The target was an HPt domain-containing protein from Alphaproteobacteria.

Target sequence: MFDRPYFDNQRTAFGDEKIARFLSMFVHELSQRRAALDVAARCGRRQELADHAHAVASVAGSLGFMTLVTIGRRLEEEVAELPADELNDALGEFRQAITAATGVAVGLADEMADEMADGADAGRHASDT

Starting minibinder sequence: MSLFDYMTIILHYAAVLEAKAAGLPPPGYLTPEEYEKYEKLAEENEEEFEELFEAFDEAVEAQ

A model of the two together, with the target as the first chain:
Amino acid sequence: MFDRPYFDNQRTAFGDEKIARFLSMFVHELSQRRAALDVAARCGRRQELADHAHAVASVAGSLGFMTLVTIGRRLEEEVAELPADELNDALGEFRQAITAATGVAVGLADEMADEMADGADAGRHASDT
Amino acid sequence: MSLFDYMTIILHYAAVLEAKAAGLPPPGYLTPEEYEKYEKLAEENEEEFEELFEAFDEAVEAQ
Repeated sequence: MFDRPYFDNQRTAFGDEKIARFLSMFVHELSQRRAALDVAARCGRRQELADHAHAVASVAGSLGFMTLVTIGRRLEEEVAELPADELNDALGEFRQAITAATGVAVGLADEMADEMADGADAGRHASDT
Repeated sequence: MSLFDYMTIILHYAAVLEAKAAGLPPPGYLTPEEYEKYEKLAEENEEEFEELFEAFDEAVEAQ
């Protein structure tokens, strides 16, 4: 679940420009971590999987991505002990959560970019007395 | 530090400062270790938060 009211509070606290930049950085980081998860999974490096889940969950909540926090923290806690088939299922769930969060974050960034561009266009043509 | 590291620190530090100022419980998405880390920093050096923003902006400009 994405917490839109919490995200909107962050926009007020930091300003839209900073939050839009944070979203762009978040989207980039999610892409990098998803690729790194695939590598670590193929190599059987369970601590690396836990580290990636930790890193993703650590920031996700502050932007309102609460489902990603829940799934990431659960994976982080369980990855060392899960049987291989249960681990693959948990990784699939985490990858799906990353994809969903990426889609939401991209949509928010696009929405905010349009809002900021509209404001700039209005100011550029202020000669219409 | 990477741009992502700066972003993470800024967001966590701000969340802890806001919770302390409002008398609210720790943000549920922070681990107890994360909350304690930023609570201690917030109590010891409030100006560090603004320095983090400046470092972040400089790192963005360098990209």

All structures and binding effects described here were predicted by a model, and experiments might show otherwise.

The first variant, F4K with F56W, was a far poorer predicted binder than the starting design, which served as the initial reference. Binder F4, in helix 1, had rested against target E29 and V59, and binder F56, in helix 3, against target K18, R21, F22 and M25. The variant could not be placed reliably on the target. A charge at position 4 or an oversized ring at 56 may have disturbed this packing.

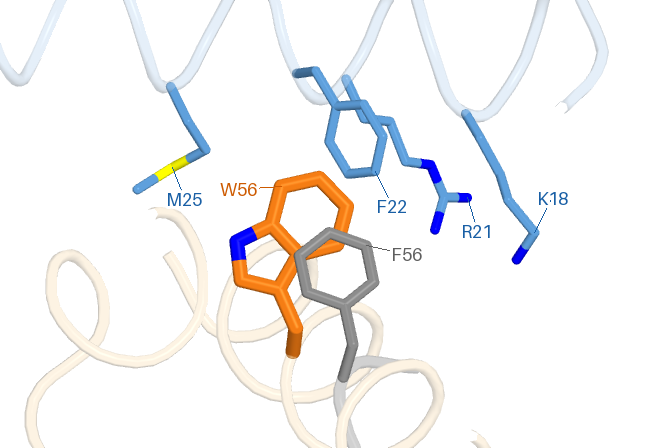
Binder mutation F56W near target K18, R21, F22 and M25, with the old side chain in gray, the new one in orange and target residues in blue. In every panel, a dashed line is a polar contact in that particular model; a bond that most other predictions lack is treated as absent in the text.

Y29F, in a binder loop, left predicted binding about the same, and the reference was kept. Phenylalanine gave up the hydrogen bond to target Y6 but still lay against Y6, G61, S62 and V69, and a backbone hydrogen bond to target R73 appeared. The tyrosine hydroxyl therefore seemed dispensable.

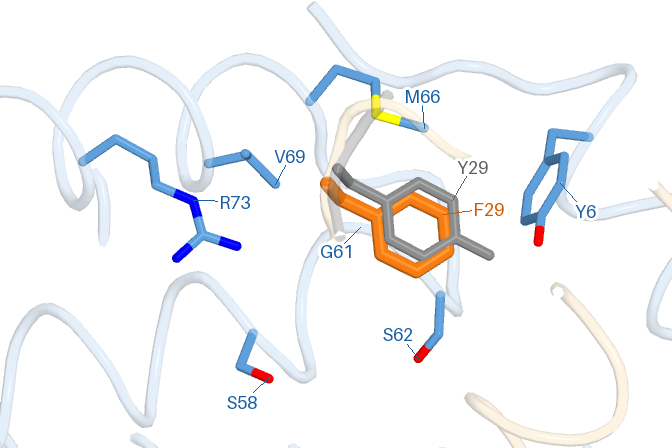
Binder mutation Y29F with target Y6, G61, S62, V69 and R73.

Combining M7W and L11I in helix 1 gave a much poorer predicted binder. In the reference, binder M7 met target F22 and M25, while binder L11 sat among target F14, F22, S62 and L63. No dependable binding mode emerged for the variant. This largely hydrophobic patch may not have accommodated the bulky tryptophan, the β-branched isoleucine, or both.

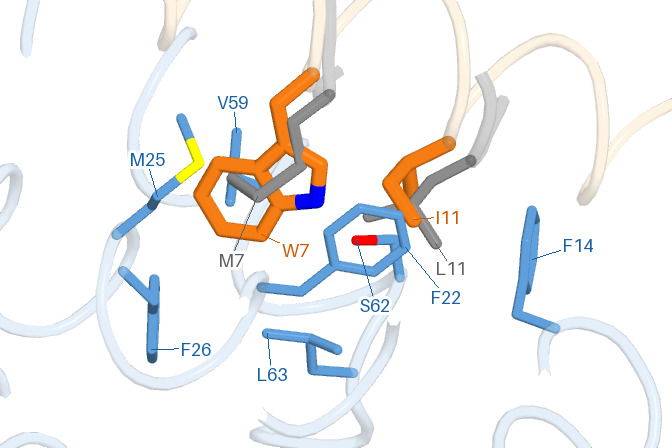
Binder mutations M7W and L11I with target F14, F22, M25, S62 and L63.

The variant carrying L3Y and V60A was comparable to the reference in predicted binding and was not retained. In helix 1, binder Y3 made fuller contact with target M25 than leucine had and hydrogen-bonded to target E29. In helix 3, alanine only grazed target R21, which valine had covered. Binder M7 also lost its contact with target M25, and binder D57 its salt bridge to target K18, so gains and losses may have cancelled.

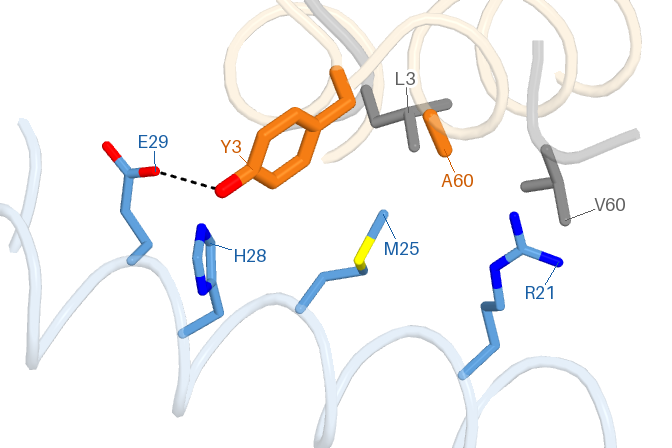
Binder mutations L3Y and V60A with target R21, M25, H28 and E29.

Y29M with F53V likewise made little difference to predicted binding, and the reference stood. The loop methionine lost touch with target Y6 but kept G61, S62 and V69 and gained a backbone hydrogen bond to R73. In helix 3, binder F53 had leaned on target F14 and K18, whereas valine scarcely reached K18; binder I10 also parted from target F22. Neither of the replaced rings appeared essential.

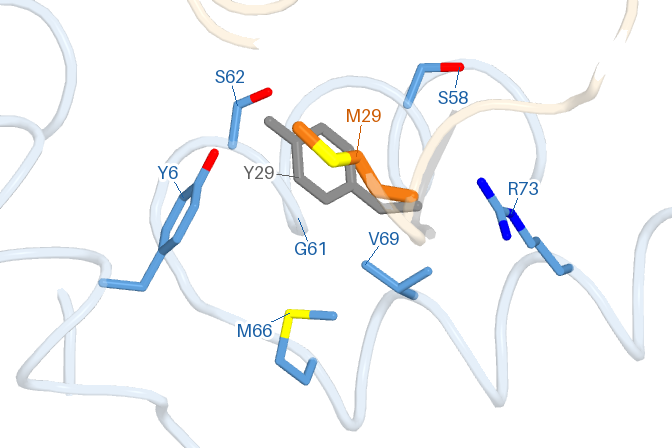
Binder mutation Y29M with target Y6, G61, S62, V69 and R73.

The helix 1 pair L11A and E18Q produced a poorer predicted binder, with no well-defined position on the target. Binder E18 had only brushed target N9, whereas L11 had filled the space between target F14, F22, S62 and L63. Removing that hydrophobic bulk was the likelier cause, although the mutations were not tested apart.

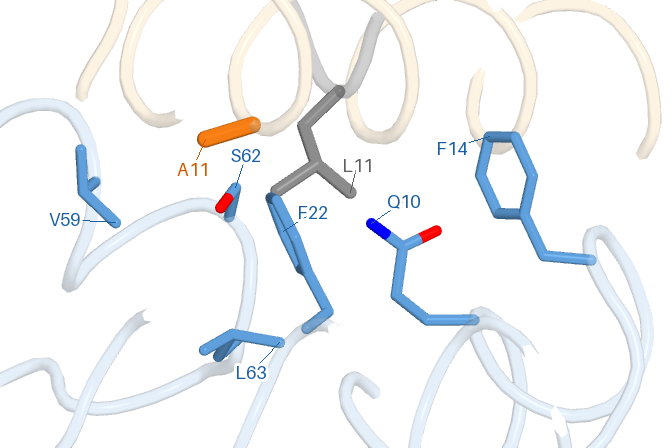
Binder mutation L11A with target F14, F22, S62 and L63.

With F4H, L11N and F56D, the design became a far poorer predicted binder, and the complex could not be modelled with confidence. Each mutation put a polar group where a hydrophobic one had met the target: position 4 at target V59, position 11 at F14, F22 and L63, and position 56 at F22 and M25. Burying polar groups without partners is costly, which plausibly explained the result.

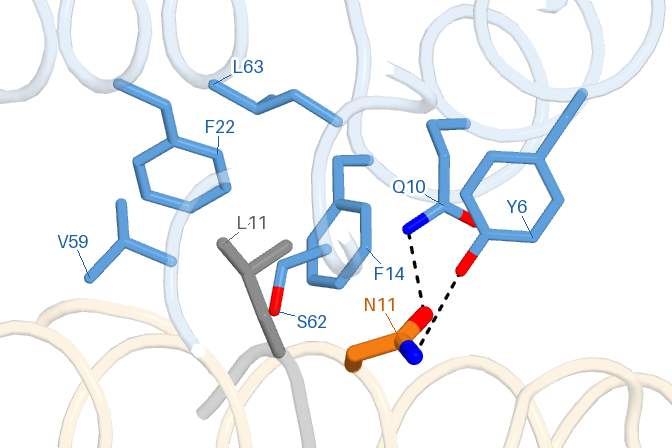
Binder mutation L11N with target F14, F22, S62 and L63.

I10L with E48A yielded a better predicted binder, which became the reference. In helix 1, isoleucine had touched target F14 and F22, while leucine touched only F14. Binder position 48, in helix 3, had no persistent target contact before or after. The contacts thus did not explain the gain, though both new residues generally favor helix formation.

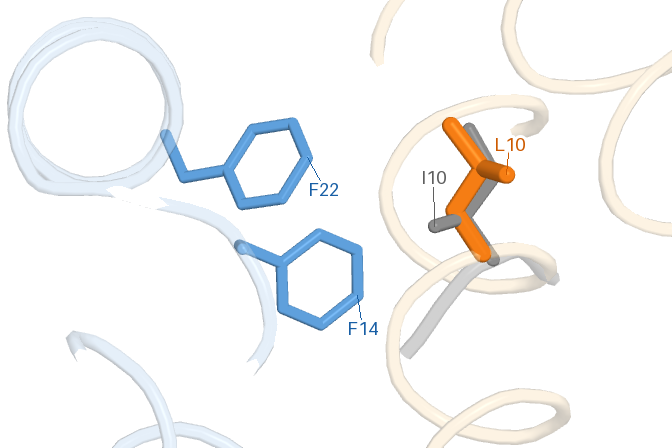
Binder mutation I10L with target F14 and F22.

Against this reference, the E18H and E34P variant was a much poorer predicted binder. Binder E18, in helix 1, had hydrogen-bonded to target N9, and binder E34, in helix 2, had lightly touched target S58. The variant's placement was uncertain. Proline, which lacks a backbone amide hydrogen, may have distorted helix 2, and histidine may have failed to preserve the bond to N9.

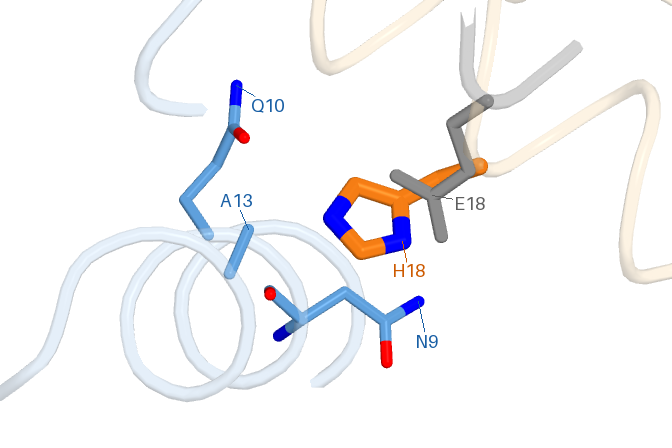
Binder mutation E18H with target N9, Q10 and A13.

The single mutation F53E, in helix 3, made a better predicted binder and was carried forward. Phenylalanine had lain against target F14 and K18. Glutamate left F14 but stayed alongside K18 and formed a salt bridge with it, while binder F56 lost its own contact with that lysine. Pairing with the charge of K18 apparently suited this position better than covering it with a ring.

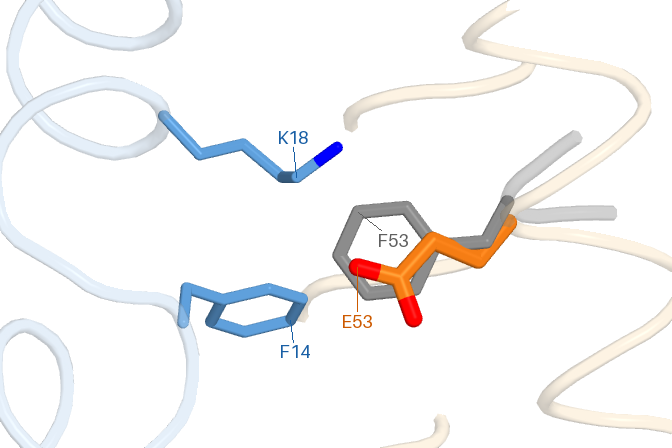
Binder mutation F53E with target F14 and K18.

F4Y, Y29F and F56Y together gave a better predicted binder, and all were kept in the new reference. Binder Y4 added target M25 to its contacts with E29 and V59, and nearby binder T8 now reached V59. Binder F29 retained its packing but lost the hydrogen bonds to target Y6 and R73. Binder Y56 kept target F22 and exchanged R21 and M25 for K18. Y29F alone had been neutral in the starting design, which hinted at a role for the new tyrosines without establishing one.

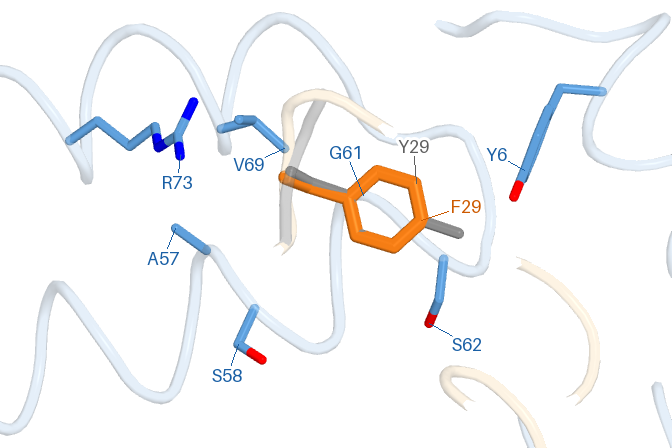
Binder mutation Y29F with target Y6, G61, S62, V69 and R73.

The P32K variant was neither a better nor a poorer predicted binder and was set aside. This helix 2 position made no lasting contact with the target as either proline or lysine, consistent with the lack of effect.

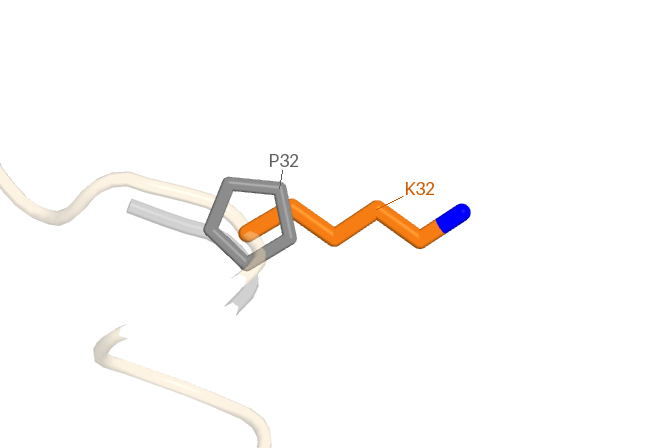
Binder mutation P32K, with no target residue close enough to be drawn.

A far poorer predicted binder resulted from L30K, F49W and E53Q. In the reference, binder L30 in the loop had skimmed target R73, while in helix 3 F49 had contacted target F14 and E53 had paired with target K18. The variant had no reliable bound arrangement. Glutamine could not supply the salt bridge, tryptophan may have crowded F14, and lysine may have been repelled by R73, but these effects could not be separated.

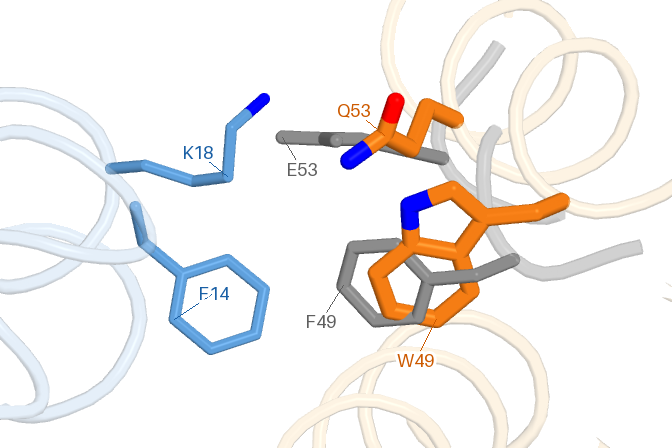
Binder mutations E53Q and F49W with target F14 and K18, the variant being laid onto the pose of the reference.

L3M with L10F, both in helix 1, was also a far poorer predicted binder. Binder M3 engaged target M25 more fully than leucine had, and binder F10 extended from target F14 to K18 and F22. Binder M7 gained target V59, and binder Y4 gained a hydrogen bond to the backbone of target A55 while losing M25. Binder H12 lost a hydrogen bond to target S58. The larger ring may have shifted the helix unfavorably, but the contacts did not readily explain so large a decline.

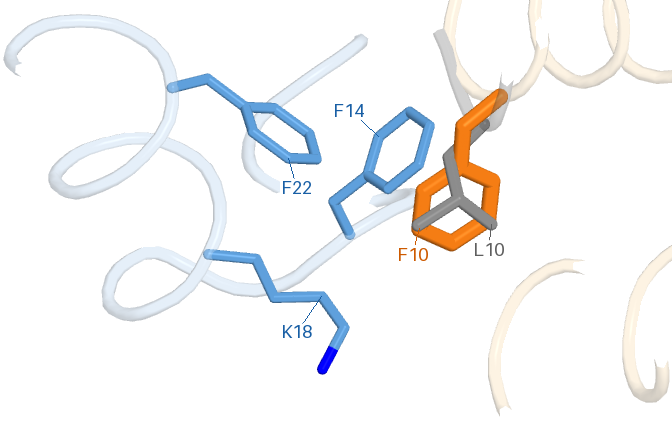
Binder mutation L10F with target F14, K18 and F22.

Pairing L10I with F29I led to a much poorer predicted binder that could not be confidently positioned. Binder L10 had contacted target F14, and binder F29 had spread over target Y6, G61, S62 and V69. Earlier designs had formed a modelled interface with I10, so suspicion fell more on F29I, although the reversion may have contributed. A β-branched side chain might fit poorly on a surface that had accepted tyrosine, phenylalanine and flexible methionine.

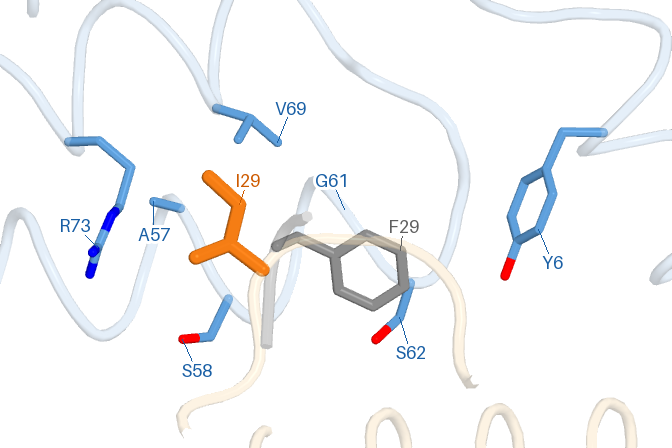
Binder mutation F29I with target Y6, G61, S62 and V69.

The helix 1 mutations T8A and H12M gave a better predicted binder and were adopted into the reference. Alanine kept only a marginal contact with target V59, and methionine stayed against target S58 without histidine's hydrogen bonds to it. Binder E34 now hydrogen-bonded to S58, and binder F29 gained target M66. The benefit may have come from these neighboring adjustments and could not be assigned to either mutation.

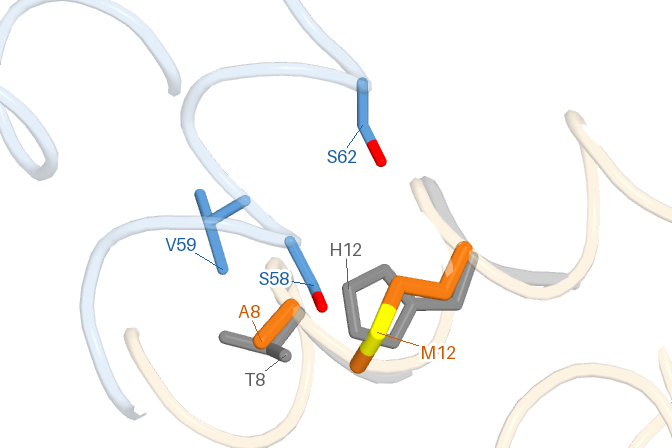
Binder mutations T8A and H12M with target S58, V59 and S62.

S2T with K37Y left predicted binding essentially unchanged, and the reference was retained. Neither binder position 2, in the N-terminal loop, nor 37, in helix 2, engaged the target consistently before or after mutation.

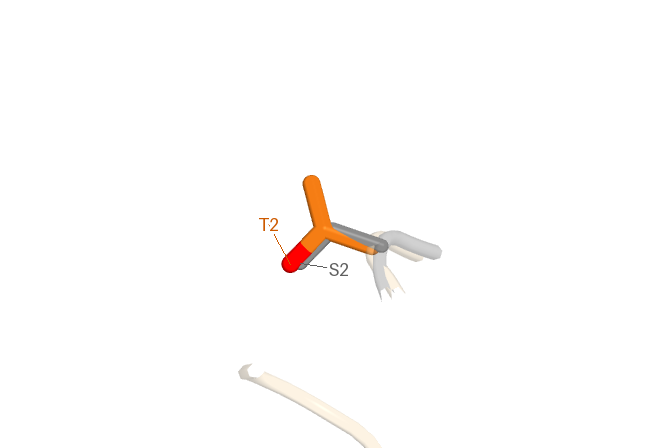
Binder mutation S2T, with no target residue close enough to be drawn.

The best design overall carried F4Y, T8A, I10L, H12M, Y29F, E48A, F53E and F56Y. It was a far better predicted binder than the starting design, with a confidently modelled interface.

Final sequence: MSLYDYMAILLMYAAVLEAKAAGLPPPGFLTPEEYEKYEKLAEENEEAFEELEEAYDEAVEAQ

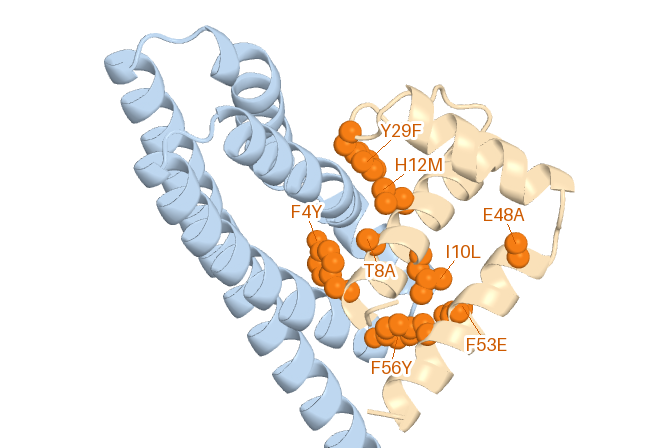
The final complex, with the target in pale blue, the binder in pale orange and side chains that differ from the start as orange spheres.

Taken together, the predictions favored a hydrophobic face on binder helix 1, with M7, L10, L11 and A14 covering the patch around target F14, F22, M25 and L63. Every variant that replaced L11 fared worse, though always alongside other mutations. Aromatic binder residues surrounded this core: Y4 at target M25, E29 and V59, F49 at target F14, and Y56 at target K18 and F22. Loop position 29 accepted tyrosine, phenylalanine or methionine over target G61, S62 and V69, and position 12 accepted methionine beside target S58.

At the polar rim, the predictions favored acidic binder residues, with E53 and D57 pairing with target K18, and E18 and E34 hydrogen-bonding to target N9 and S58, respectively. F53E was the only gain traced to a single mutation. The disfavored combinations included polar replacements for the hydrophobic side chains at binder positions 4, 11 and 56, larger rings at 7, 10, 49 or 56, alanine at 11, isoleucine at 11 or 29, and proline at 34. Extra contacts alone did not ensure a better predicted binder.